Mutating a minibinder against Ribonuclease HI

The binder covers a patch of Ribonuclease HI where helices display tryptophans, a histidine and a glutamate, flanked by loops rich in arginine and lysine. It is a helical protein of 92 residues, and its second helix makes most of the contacts. All structures and changes in binding described here come from computation, with nothing measured.

Target sequence: MQEVRIYIETSTIAPRATKADGMYVMEAYEDGKQMLYKGEPVIVYEVMHFEHCNTNIITLTLLIAALERMQKGCIVHIHTRTEHVFWTLKNDWLIGWKKTGWKSARGVAIKNAEMWEKVEYLLNKNEHWDVSEDTHEWKAWMQEKMKRRMEA

Starting binder: MSKEELFEEMDKIFEEFKEVMRKKGMPAEIIEDLFEYIEIYFEAFVDFVDDEEERDKALKEAKKLLEEVKGEDDPEKQKEIAKKLKELLRKR

Co-folded model of the target and the binder:
Amino acid sequence: MQEVRIYIETSTIAPRATKADGMYVMEAYEDGKQMLYKGEPVIVYEVMHFEHCNTNIITLTLLIAALERMQKGCIVHIHTRTEHVFWTLKNDWLIGWKKTGWKSARGVAIKNAEMWEKVEYLLNKNEHWDVSEDTHEWKAWMQEKMKRRMEA
Amino acid sequence: MSKEELFEEMDKIFEEFKEVMRKKGMPAEIIEDLFEYIEIYFEAFVDFVDDEEERDKALKEAKKLLEEVKGEDDPEKQKEIAKKLKELLRKR
């Protein structure tokens, strides 16, 4: 069974729009073992720059990009500390919103409805997914990668 | 209480909360950041909490927090009270 770990980091934690970077790292596992190539973890990553964007939209953009880039039918482990994204996934509010057509109890579209609909669609092509806000081994490397790009 | 009643009452509490903080000198950007999350979590609370007792309890606690912020002049403590409102609504 293929497993994919998706790590998302952003340079901002603010819900208001700002100039910021975001980055995902996807790390591959097969049969519970980290995949290696010449002794190194097999990863795919992308750094994105945002001129005026909030951390919630940045995180969703990165998650969608990572999910679109991966194979279907995997076990997906998502790592994010972006509060709204973590809690939405942890509490699995997507199931309820799908049933309502992505509308709140007020009868209007939920915030970021189109992005959340896309996340649900992409995640639902896999065997299992879960989310964690725990720190991870790639955090320092990802923050440094984003810092070098900003300084260039 | 009904979902419609909770929407009406809580919206009034949020507006009064924001006005109190604004009149006490809290920068508008900070109020906006805080209430962005509070309002998002409130929408999810109403969407996914069907228990009338939980809705009554949430409103009662929100009213208590509004009274607390009315009596608080320390900006950092005002933010802590708003975060308690956020926590009240986030899970469920």

Each candidate is compared with the template, meaning the best design so far.

The first candidate has E to L at position 36, Y to F at 41, V to L at 46 and K to P at 86. Binder E36 pairs with target K111, V46 grazes target A105, and Y41 and K86 make polar contacts with target E83. It ranks far worse, with no reliable pose. Lost salt bridges and a proline within a helix are plausible causes.

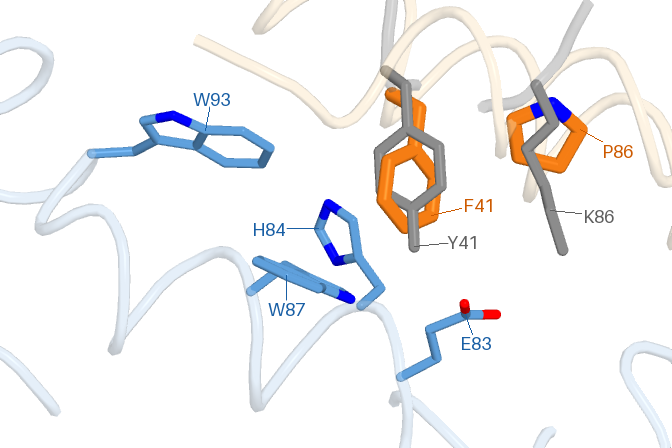
Y to F at 41 and K to P at 86 near target E83, H84, W87 and W93, with old side chains gray, new ones orange and target residues blue. Here and below, any dashes link polar atoms that lie close in one sampled model; the text counts only contacts that most of the models share.

Next comes K to T at position 86 alone, replacing a lysine that forms a salt bridge with target E83. The candidate is far inferior by the score and cannot be placed confidently. Threonine is short and uncharged, so the glutamate probably misses its partner.

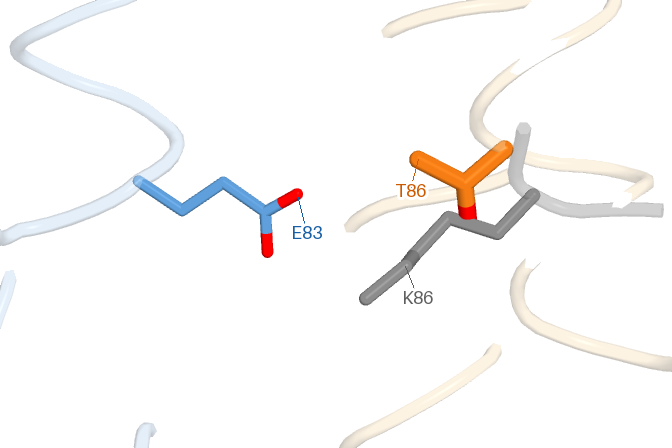
K to T at 86 beside target E83.

Another candidate combines D to V at position 11, E to Q at 43 and V to I at 46. Binder D11 and E43 both pair with target R106, while V46 hardly reaches A105. This ranks much worse and yields no dependable complex, perhaps because the arginine loses both acidic partners.

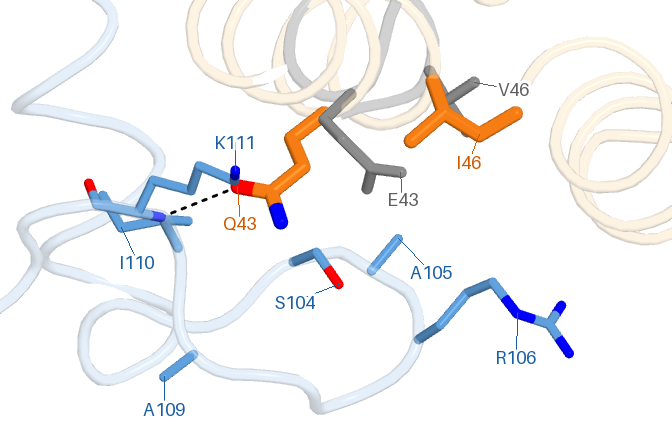
E to Q at 43 and V to I at 46 along the target loop from S104 to K111.

Now take F to Y at position 7, Y to Q at 37, Y to E at 41 and E to M at 43. Binder F7 and E43 contact target R106, Y37 lies on target P15 and H84, and Y41 on E83 and W93. The result is far inferior by the score, its pose uncertain. Placing a glutamate beside target E83 may cause repulsion, though no mutation is isolated.

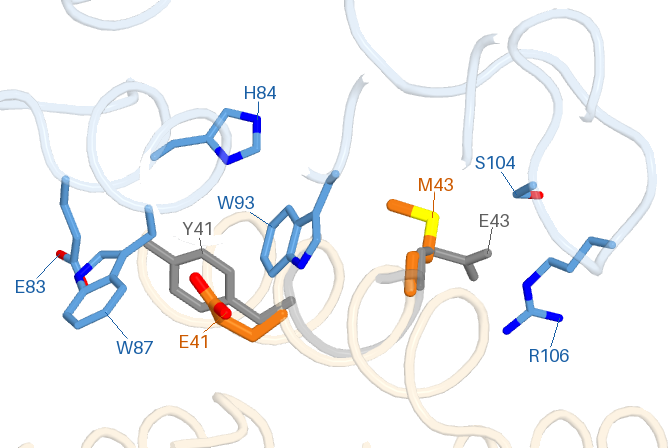
E to M at 43 and Y to E at 41, overlaid on the template's pose, near target E83, W93 and R106.

E to D at position 36 shortens a side chain that rests on target P15 and pairs with K111. The candidate ranks far worse, with no trustworthy pose. Since the charge is unchanged, reach may matter, as may aspartate's lower preference for helices.

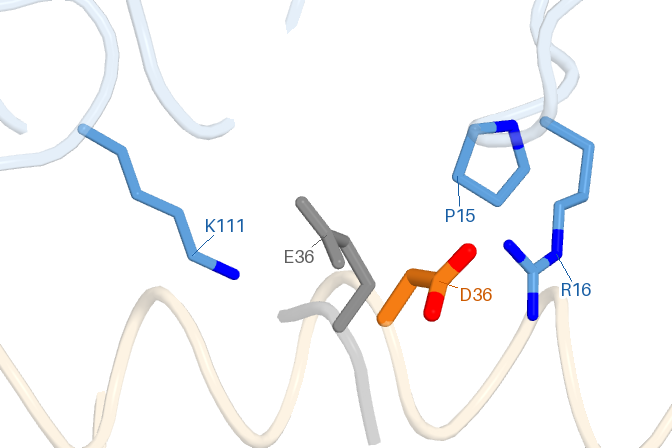
E to D at 36 near target P15, R16 and K111.

The next set is F to D at position 7, D to I at 11, D to M at 47 and K to H at 86. Binder F7 and D11 contact target R106, K86 pairs with E83, and D47 hydrogen-bonds to target W97 and the A105 backbone. By the score it is far inferior, and no pose is convincing. Methionine cannot readily replace those hydrogen bonds, but any of the mutations could contribute.

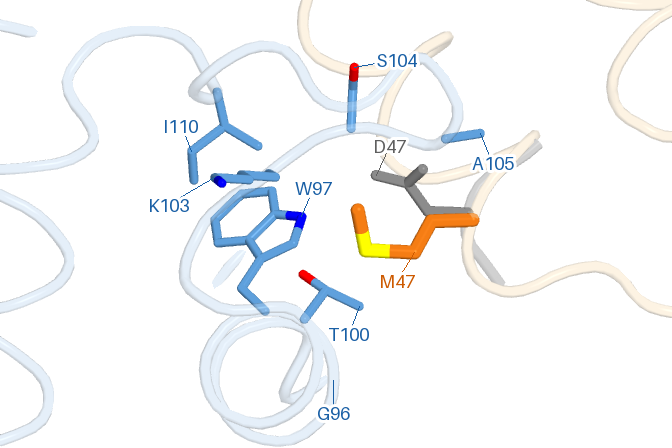
D to M at 47 among target W97, S104 and A105.

Then come E to K at position 9, F to H at 48 and R to Q at 92. Only F48 steadily touches the target, at W93, G96 and W97. This candidate ranks better and becomes the template. Binder H48 hydrogen-bonds to the target W93 backbone, and binder A44 and D47 now pack against W97. That closer fit may help, though the credit cannot be divided.

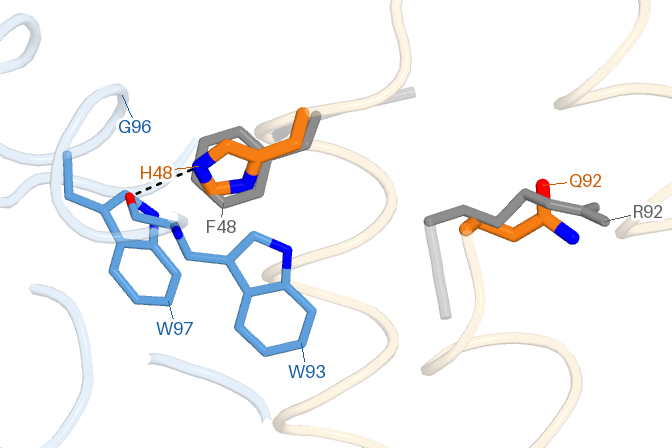
F to H at 48 and R to Q at 92, with target W93, G96 and W97.

Y to N at position 37 removes a ring that lies against target P15 and H84. It ranks far worse, leaving the pose unresolved. With these neighbors, a small amide may not make up for the lost packing.

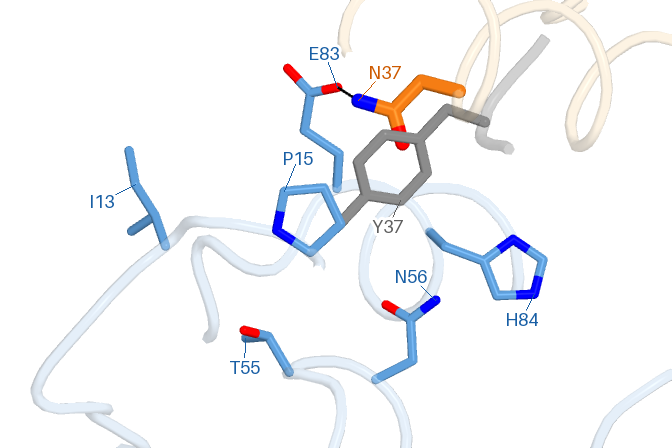
Y to N at 37 near target P15, N56 and H84.

R to A at position 90 trims a side chain that pairs with target E83 and leans on W87. The score puts this far below the template. Alanine still touches W87, but the salt bridge disappears and binder Y41 loses its own contact with W87. A long, positive side chain seems important here.

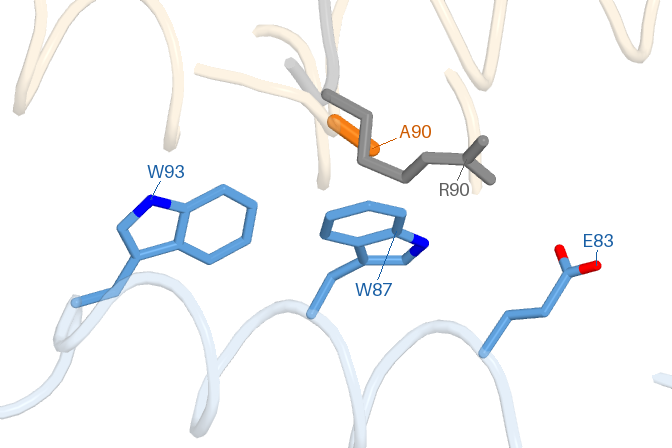
R to A at 90 near target E83, W87 and W93.

Y to F at position 41, now alone, removes the hydroxyl from a ring that hydrogen-bonds to target E83 and packs among H84, W87 and W93. The candidate is superior by the score and is carried forward. Phenylalanine keeps the packing without the hydrogen bonds, suggesting that the hydroxyl does not repay the cost of leaving water.

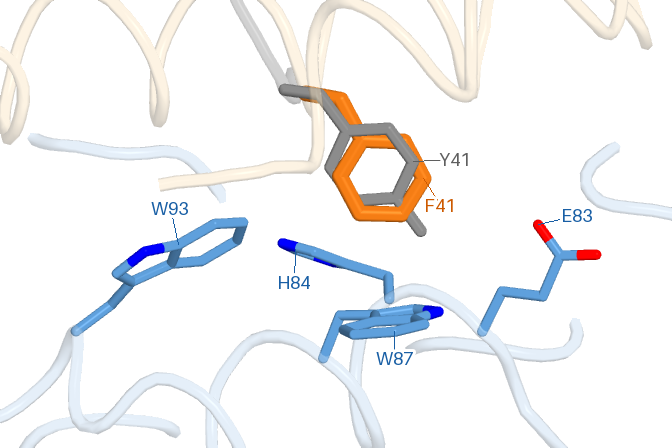
Y to F at 41 among target E83, H84, W87 and W93.

I to L at position 40 reshapes a side chain touching target H84 and K111. It ranks better, giving a new template. Leucine has the same partners, and binder Y37 gains contact with target E83. Leucine may simply sit more comfortably in the helix.

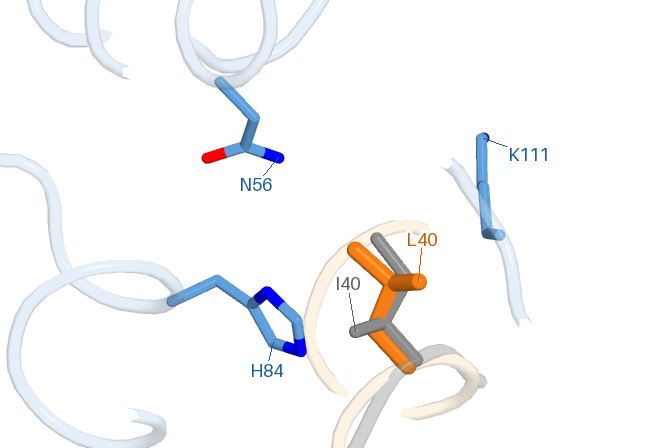
I to L at 40 near target N56, H84 and K111.

The following candidate has F to L at position 7, Y to N at 37, H to F at 48 and R to K at 90. The old residues touch the target at A105 and R106 (F7), P15, E83 and H84 (Y37), W93 and W97 (H48), and E83 and W87 (R90). It is superior by the score, and all four mutations stay. Binder N37 hydrogen-bonds to target N56, and K90 preserves the E83 salt bridge. Binder E43 leaves target R106 for I110 and the K111 backbone, while binder D33 loses its salt bridge with R16. Asparagine at 37 fared badly alone, so its effect apparently depends on the surrounding residues.

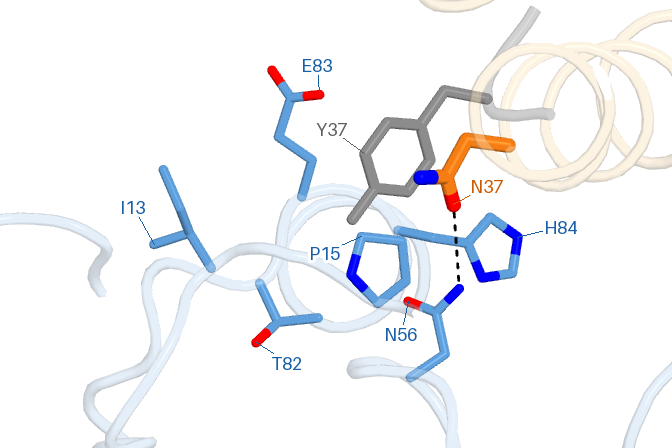
Y to N at 37 near target P15, N56, E83 and H84.

L to F at position 7 restores the ring where leucine meets target A105 and R106. This ranks worse. The ring has the same partners and binder D33 regains target R16, but binder E43 loses its bond to the K111 backbone and D47 its packing on W97. The extra bulk may disturb the fit along this loop.

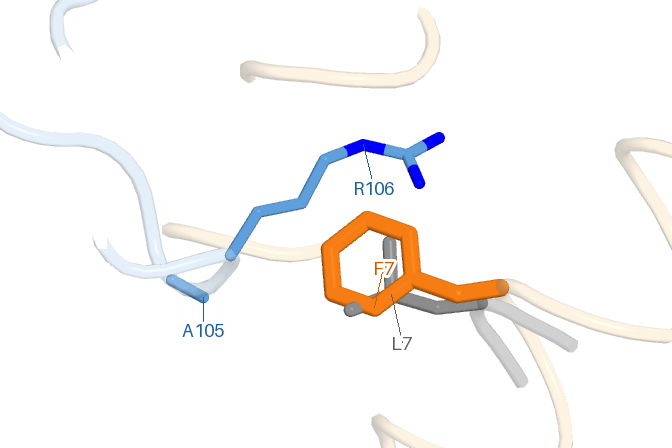
L to F at 7 beside target A105 and R106.

Consider E to D at position 29, E to K at 36, F to W at 48 and E to V at 87. Binder E29 touches target R16, E36 now hydrogen-bonds to N54, F48 covers W93, G96 and W97, and E87 sits near the like-charged E83. The combination is far inferior by the score, with no credible pose. Reversing a charge near target K111 or crowding the tryptophans could be responsible.

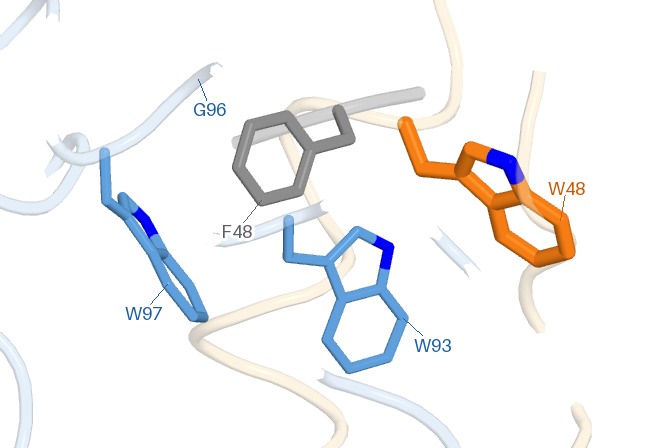
F to W at 48, overlaid on the template's pose, with target W93, G96 and W97.

Another candidate joins L to F at position 7, F to H at 48 and K to A at 90. These residues contact, respectively, the target's R106 loop, W93 and W97, and E83 and W87. It ranks far worse. Binder H48 bonds to the W93 backbone, but A90 only brushes the target. The missing salt bridge probably adds to the penalty already seen for F7.

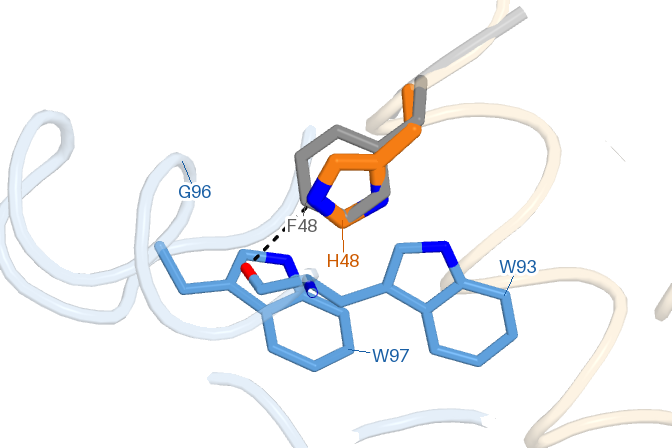
F to H at 48 against target W93, G96 and W97.

F to H at position 48 by itself replaces the ring lying on target W93, G96 and W97. It ranks about level, so the template stays. Histidine trades the G96 contact for a hydrogen bond to the W93 backbone, seemingly an even exchange. Its earlier success may therefore owe something to the accompanying mutations.

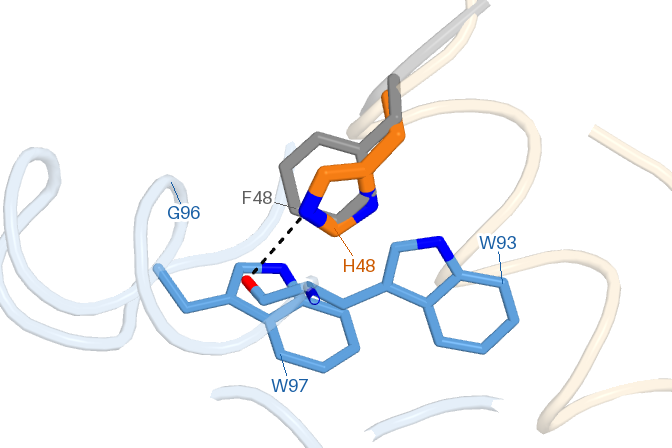
F to H at 48 alone, with target W93, G96 and W97.

The best design carries L7, K9, N37, L40, F41, K90 and Q92, with F48 restored. It ranks far better than the start, and its predicted interface is confident.

Final binder: MSKEELLEKMDKIFEEFKEVMRKKGMPAEIIEDLFENIELFFEAFVDFVDDEEERDKALKEAKKLLEEVKGEDDPEKQKEIAKKLKELLKKQ

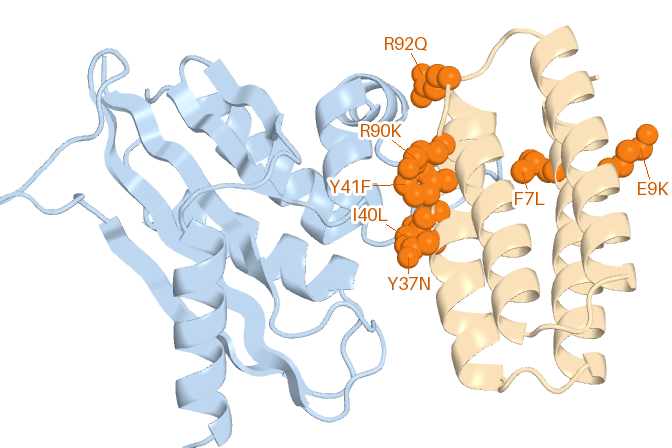
The final complex, with the target pale blue, the binder pale orange and side chains that differ from the start as orange spheres.

For this target, the predictions favor a hydrophobic center with charged edges. The binder does best with phenylalanine at 41 among target H84, W87 and W93, leucine at 40 and 7, and either phenylalanine or histidine at 48 over the tryptophans. Target E83 appears to want long, positive partners: lysine at binder position 86 and lysine or arginine at 90. Glutamate is favored at 36, while asparagine at 37 works only in context. The binder's D11, E43 and D47 are worth keeping against the target's S104 to K111 loop, although they are never mutated singly. The clearest things to avoid are shortening 36, putting small neutral residues at 86 or 90, and returning a ring to position 7.